# Substitutions in a nanobody directed at a YdcH family protein

The target is a YdcH family protein from an Alphaproteobacteria bacterium.

Target sequence: MSVQSLVSHRQKEEQHVQALIAKHAALSEKIELARKDLSTTDYYLNQLKKQKLVVKEKIEGIRAEGAAG

Starting nanobody, numbered sequentially along the chain: EVQLVESGGGLVQAGGSLRLSCVASGIISSNDFLAWYRQPPGNERDWVATILLGVAVYADSVKGRFTVSRDNAKNTLYLQMNSLEPEDTATYYCWDYDRDIWGQGTLVTVSS

Backbone model:
């Protein structure tokens, strides 16, 4: 694997982690807004919480792999 | 499938404003994860802002000056940039995270 290929993989991984952090923040804010909205169903709120958990697990998985490597 | 085309870039004086557009050639729902990134000359792409489900989050360097919005009827994501500084000079890209699709970029040059 060339040096350019290794640099490209690291840059793509960093962009991926940043995107997931931003998504987690947006979901957190959306959940708070949804709690205040009288039209919010429990189903919708739970779907948002599930998405937020999945994103957090992805972030943690990438960070654990990066620390080991 | 989905293609992203940025526009609205140009030359503007410091303190000025620009509105960038990102037009998608497919249907974008409010569930799509869309973002603005920028690449200053000679540097790597930096995250600017993200919108998901009508919620926008911003990098600290642009918070309070930039606003993201979207018009689902027009399949368009906007970036309103106010109080521009020379450090905002960059090529601005729209990114669909889930599809890993980038636009071609639109150049913003902020002169002092």
């Amino acid at each position: 694997m060339s040096v350019q290929s290794l640099v490209s993989h690291r840059q793509k991984e960093e962009q991926h982690v940043q995107a997931l952090i931003a998504k987690h923040a947006a979901l957190s804010e959306k959940i708070e807004l949804a709690r205040k909205d009288l039209s919010t169903t429990d189903y919708y709120l739970n779907q948002l919480k599930k998405q937020k958990l999945v994103v957090k697990e992805k972030i943690e998985g990438i960070r654990a792999e990066g620390a080991a490597g | 499938e989905v293609q992203l085309v940025e526009s609205g870039g140009g030359l503007v004086q410091a303190g000025g404003s620009l509105r960038l557009s990102c037009v998608a050639s497919g249907i974008i729902s409010s569930n799509d994860f869309l973002a603005w990134y920028r690449q200053p000359p000679g540097n790597e792409r930096d995250w600017v802002a993200t919108i998901l489900l009508g919620v926008a989050v911003y990098a600290d360097s642009v918070k309070g000056r930039f606003t993201v919005s979207r018009d689902n009827a027009k399949n368009t994501l906007y970036l309103q940039m106010n109080s521009l500084e020379p450090e905002d000079t960059a090529t601005y890209y729209c990114w669909d995270y889930d599809r890993d699709i980038w636009g071609q970029g639109t150049l913003v040059t902020v002169s002092s």

None of these binders has been made or assayed, and all structures and effects on binding are predictions.

## 1. L52M/V57T/D100E

The first step alters binder residues L52 and V57 in CDR2 and D100 in CDR3. Their contacts are unknown, because the starting design, which is the initial reference, cannot be placed reliably on the target. The combination is predicted to impair binding and is dropped. Its placement is also uncertain, so contacts offer no explanation.

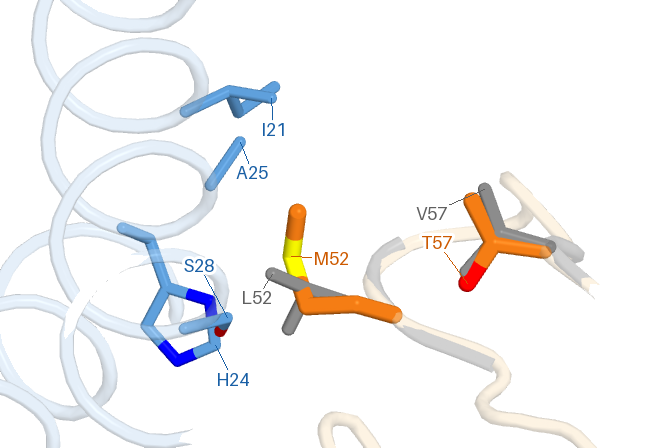
L52M and V57T near target I21, H24, A25 and S28, with the old binder overlaid on the new pose (old side chains gray, new ones orange, target residues blue). Throughout, dashed lines are the polar contacts of just the one model drawn; the description keeps to bonds found in a majority of the models.

## 2. L52A/L53I/Y97A

This step shortens the binder's L52 and Y97 to alanine and changes the branching of L53, all without known partners. The variant ranks worse than the reference. It too lacks a dependable binding mode, and the loss cannot be assigned to any one substitution.

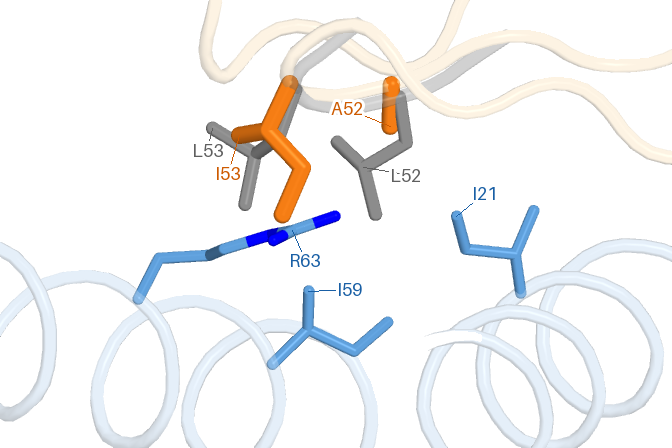
L52A and L53I near target I21, I59 and R63, with the old binder overlaid on the new pose.

## 3. T50L

Leucine replaces the small, polar T50 of CDR2, whose contacts are likewise undefined. The substitution is predicted to be deleterious, leaving the starting design as the reference. Neither complex is modelled well enough to suggest why.

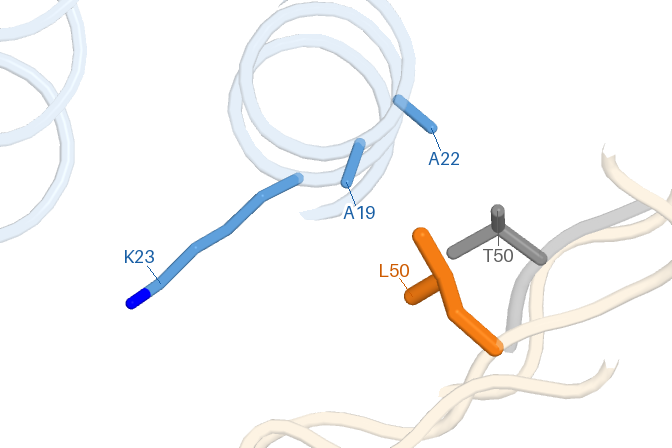
T50L with target A19, A22 and K23.

## 4. L52F

The binder's L52, still without an assignable partner, becomes phenylalanine. This is predicted to improve binding greatly, and the variant becomes the reference. The nanobody now takes a defined position, with F52 against K23 and L27 of a target helix. A broad aromatic ring probably covers the leucine and the aliphatic stem of the lysine better than the original side chain can.

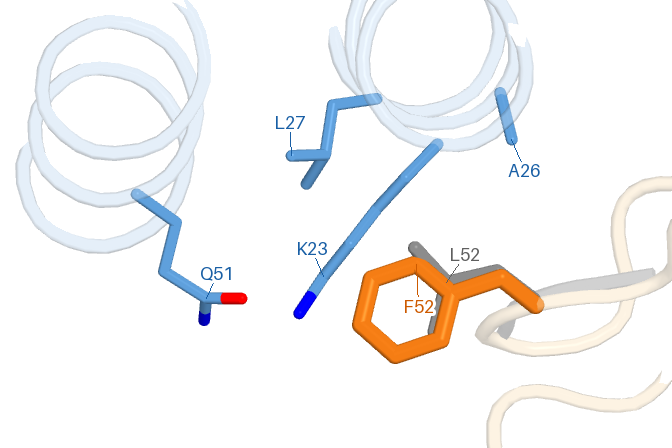
L52F with target K23, A26, L27 and Q51.

## 5. V55M

V55 in CDR2, which rests against target A26, E29 and K30, is changed to methionine. The result ranks worse, and valine stays. M55 keeps those partners and reaches target L33, while binder Y97 gains target L20 and binder V57 loses target A22. The longer reach may not repay the cost of ordering a flexible side chain and disturbing nearby packing.

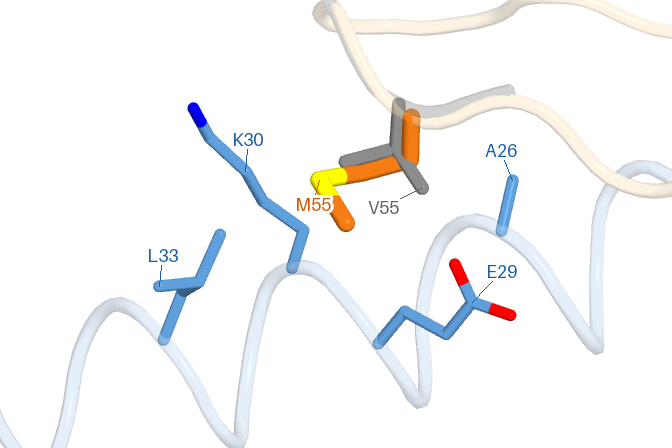
V55M with target A26, E29, K30 and L33.

## 6. D100R

In the reference, D100 of CDR3 forms a salt bridge with target K12, and arginine reverses its charge. The substitution is predicted to be strongly deleterious and is discarded. The binder can no longer be positioned with confidence, plausibly because attraction to the lysine has turned into repulsion.

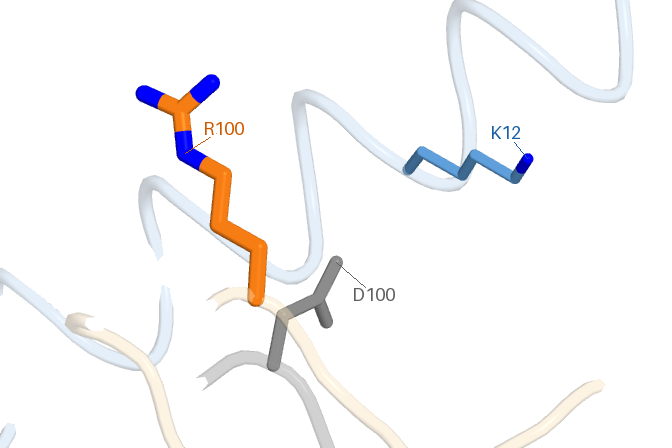
D100R with target K12.

## 7. F52P/V55D/Y97I

Here the binder exchanges F52, which lies on target K23 and L27; V55, on A26, E29 and K30; and Y97, on H16 and A19. The variant ranks far worse than the reference, and no reliable complex emerges. Proline removes the ring and constrains CDR2, while aspartate brings a negative charge near target E29. Either could contribute, as could Y97I.

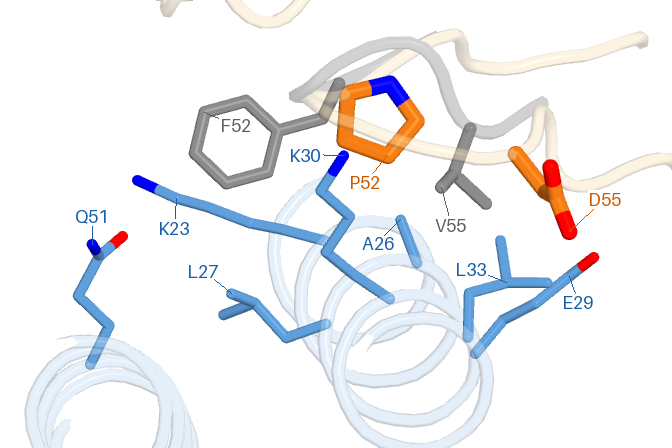
F52P and V55D overlaid on the earlier pose, with target residues including K23, L27, E29 and K30.

## 8. F33L/F52H/W95S

Three aromatic binder residues change together: F33 of CDR1 contacts target A19 and K23, F52 contacts K23 and L27, and W95 of CDR3 contacts Q15 and A19. Their replacement is predicted to impair binding severely and is not kept. The binding mode becomes uncertain. Loss of hydrophobic surface is a likely cause, although the individual effects are not separated.

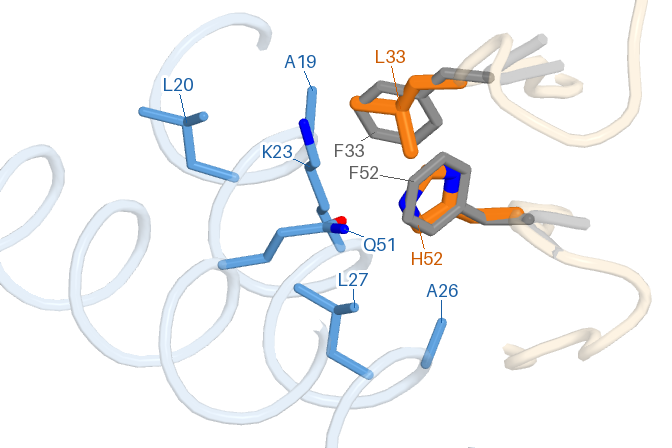
F52H and F33L with target A19, L20, K23, A26, L27 and Q51.

## 9. Y97E

Glutamate takes the place of Y97, whose ring in CDR3 leans on target H16 and A19. The substitution is predicted to be beneficial and joins L52F in the reference. E97 retains the contact with A19 and forms a hydrogen bond to H16. A carboxylate may suit this surface, with its histidine and nearby lysines, better than a bulky ring.

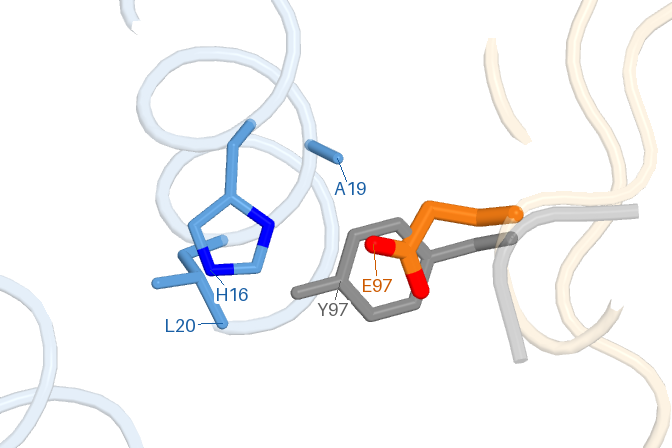
Y97E with target H16, A19 and L20.

## 10. A56P

A56 of CDR2, which only grazes target E29, becomes proline. This variant ranks far worse and is set aside. P56 has no persistent contact with the target. Elsewhere, binder Y37 meets target Q15, binder E97 and D98 form salt bridges with target K23, and E97 leaves A19. These mostly added contacts do not explain the result, though proline may restrict the loop unfavorably in this background.

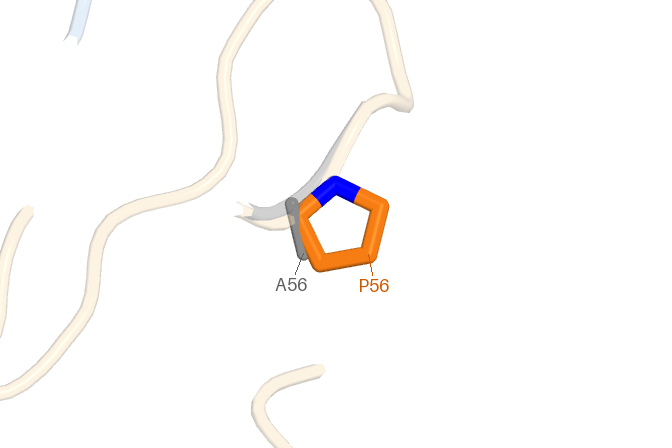
A56P, with no target residue close enough to be drawn.

## 11. V55R/V57K/W95Q

Long basic side chains replace binder V55, which touches target A26, E29 and K30, and V57, which touches A22, A25 and A26. Glutamine replaces W95, which lies over target Q15 and A19. The set is predicted to be highly deleterious, so the reference stands. No trustworthy placement remains. Charged groups probably fit poorly on the alanine-rich surface, but losing the tryptophan may matter too.

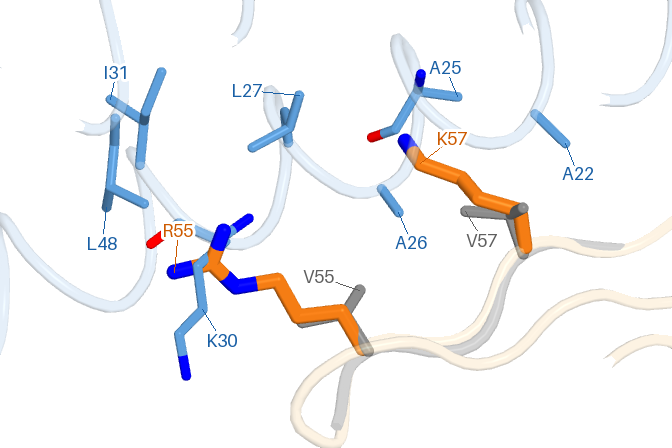
V55R and V57K overlaid on the earlier pose, with target residues including A22, A25, A26 and K30.

## 12. F33L/T50L/A56P

Before this step, binder F33 contacts target A19 and K23, T50 contacts A22, and A56 brushes E29. Together the substitutions are predicted to improve binding, and all three enter the reference.

L33 keeps K23, L50 covers both A19 and A22, and P56 has no stable partner. In the binder framework, Y37 now lies against target H16 and hydrogen-bonds to it, and W47 reaches A19. Binder E44 leaves target Q11 and the like-charged E14, while V57 loses A25.

Better coverage of the alanines and less repulsion may account for the gain, but no single substitution can be credited. T50L and A56P each rank worse alone in their earlier backgrounds, which suggests that their effects depend on the surrounding residues.

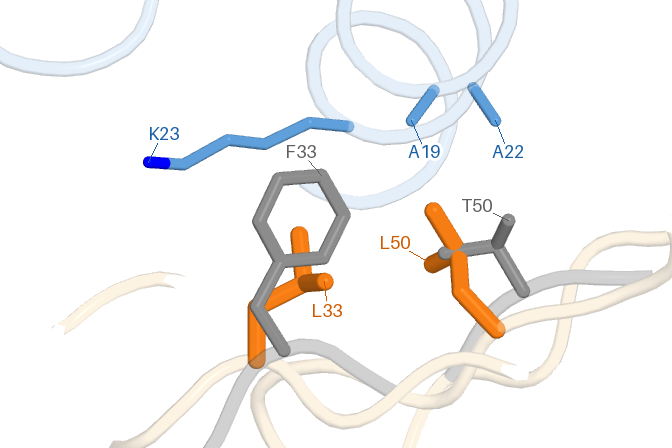
T50L and F33L with target A19, A22 and K23.

## 13. L53Y/V57F/W95L

Binder L53 lies against target K30 and makes a backbone hydrogen bond with it, V57 covers A22 and A26, and W95 now rests on H16. With the first two made aromatic and the third reduced to leucine, the design ranks far worse and is rejected. It docks differently: Y53 has no lasting contact, F57 moves to target Q15 and A19, and L95 only skims target K58. The larger CDR2 side chains may not fit the previous arrangement, which also loses the support of W95.

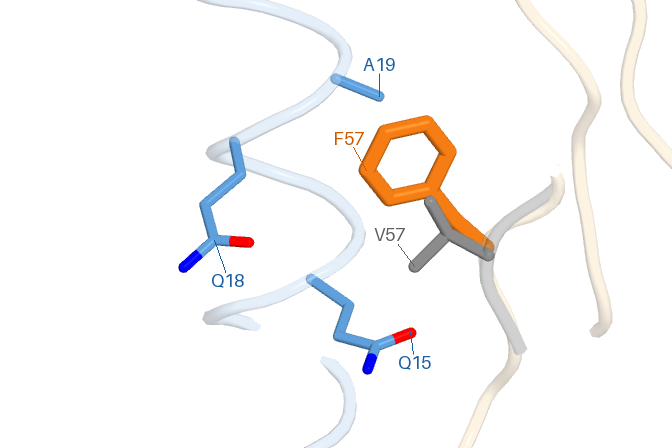
V57F near target Q15, Q18 and A19, with the old binder overlaid on the new pose.

## 14. L53Y/V55A/V57L

These substitutions all fall in CDR2, where L53 engages target K30, V55 spans A26, E29 and K30, and V57 meets A22 and A26. They are predicted to impair binding markedly, and the reference is unchanged.

Y53 still touches K30 and hydrogen-bonds to target Q51, but the backbone bond is gone. A55 makes no consistent contact, and L57 keeps only A22. Binder Y37 trades H16 for the backbone of target Q15, R45 also bonds to Q15, E44 returns to Q11, and W47 loses A19. The new polar contacts apparently fail to offset the packing lost around A26 and H16.

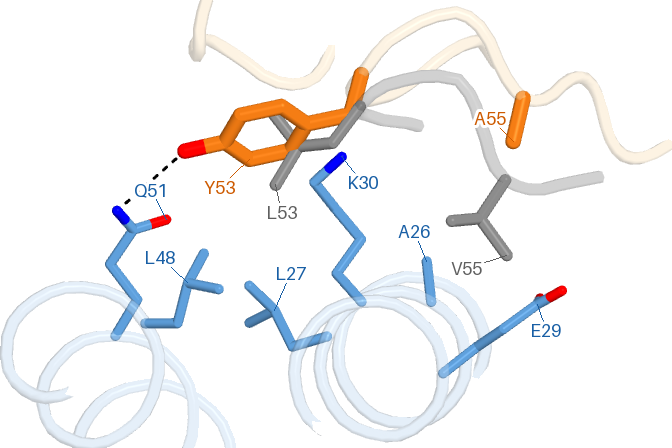
L53Y and V55A with target A26, L27, E29, K30, L48 and Q51.

## 15. F52L

Binder F52, now in contact with target K23, A26 and L27, reverts to leucine. The reversion ranks far worse, so phenylalanine is retained. Without the ring the binding mode is again undefined. This mirrors step 4 and suggests that the later substitutions cannot stand in for aromatic packing here.

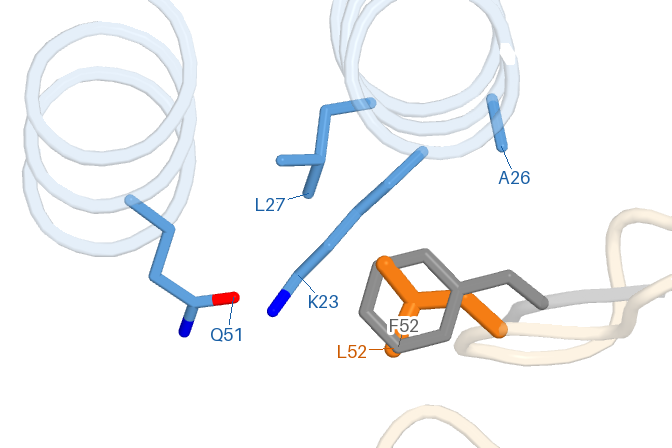
F52L with target K23, A26, L27 and Q51.

## 16. D100Y

An uncharged tyrosine replaces binder D100, the salt-bridge partner of target K12. The change is predicted to be strongly deleterious and is not adopted. Y100 finds no steady partner, and the binder shifts, separating its Y37 from target H16 and its W47 from Q18. Taken with D100R, this suggests that losing the salt bridge is costly even without added repulsion.

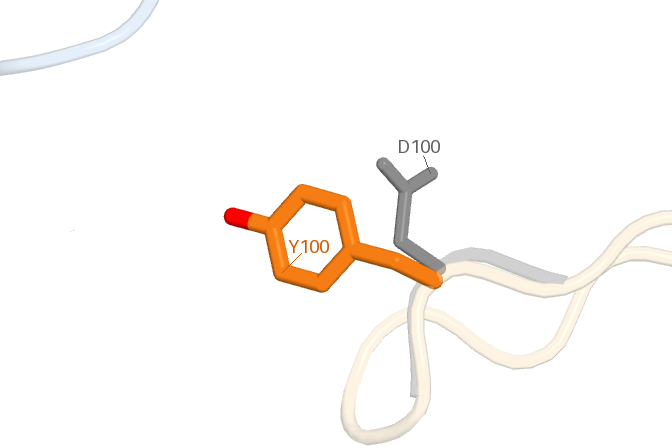
D100Y, with the old binder overlaid on the new pose and no target residue close enough to be drawn.

## The resulting design and what the target favors

The best design is that of step 12, carrying F33L/T50L/L52F/A56P/Y97E. It ranks far better than the start, although its interface is predicted with only moderate confidence.

Final sequence: EVQLVESGGGLVQAGGSLRLSCVASGIISSNDLLAWYRQPPGNERDWVALIFLGVPVYADSVKGRFTVSRDNAKNTLYLQMNSLEPEDTATYYCWDEDRDIWGQGTLVTVSS

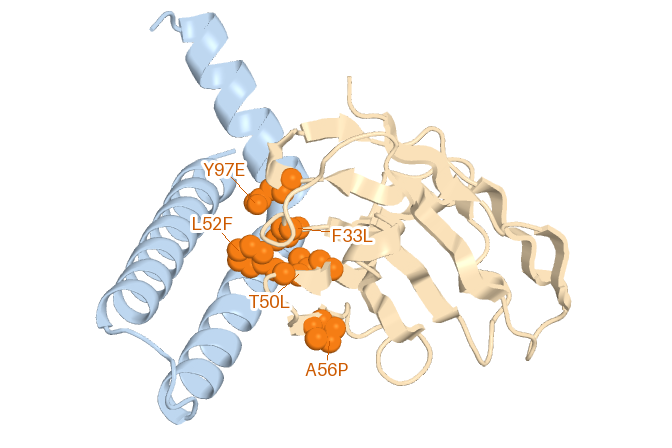
The final complex, with the target pale blue, the binder pale orange and side chains that differ from the start as orange spheres.

The predictions favor a binder that lays hydrophobic side chains along the target helix through A19, A22, K23, A26 and L27. The clearest preference is for phenylalanine at binder position 52. Around it, they favor compact valines at 55 and 57 and leucine at 53, beside target K30. Leucines at 33 and 50 are supported only as a set with P56.

Acidic CDR3 residues are favored near the target's basic side chains: D100 pairs with K12, and E97, initially bonded to H16, pairs with K23 in the final model. Binder Y37, W95 and W102 surround target H16, and W47 covers Q18, A19 and A22, though none of these aromatics is varied alone.

The predictions argue against removing the ring at 52 or the charge at 100, lengthening V55, or introducing P56 by itself. Combinations that place charged or bulkier residues at 55 and 57, or that replace W95, are also disfavored.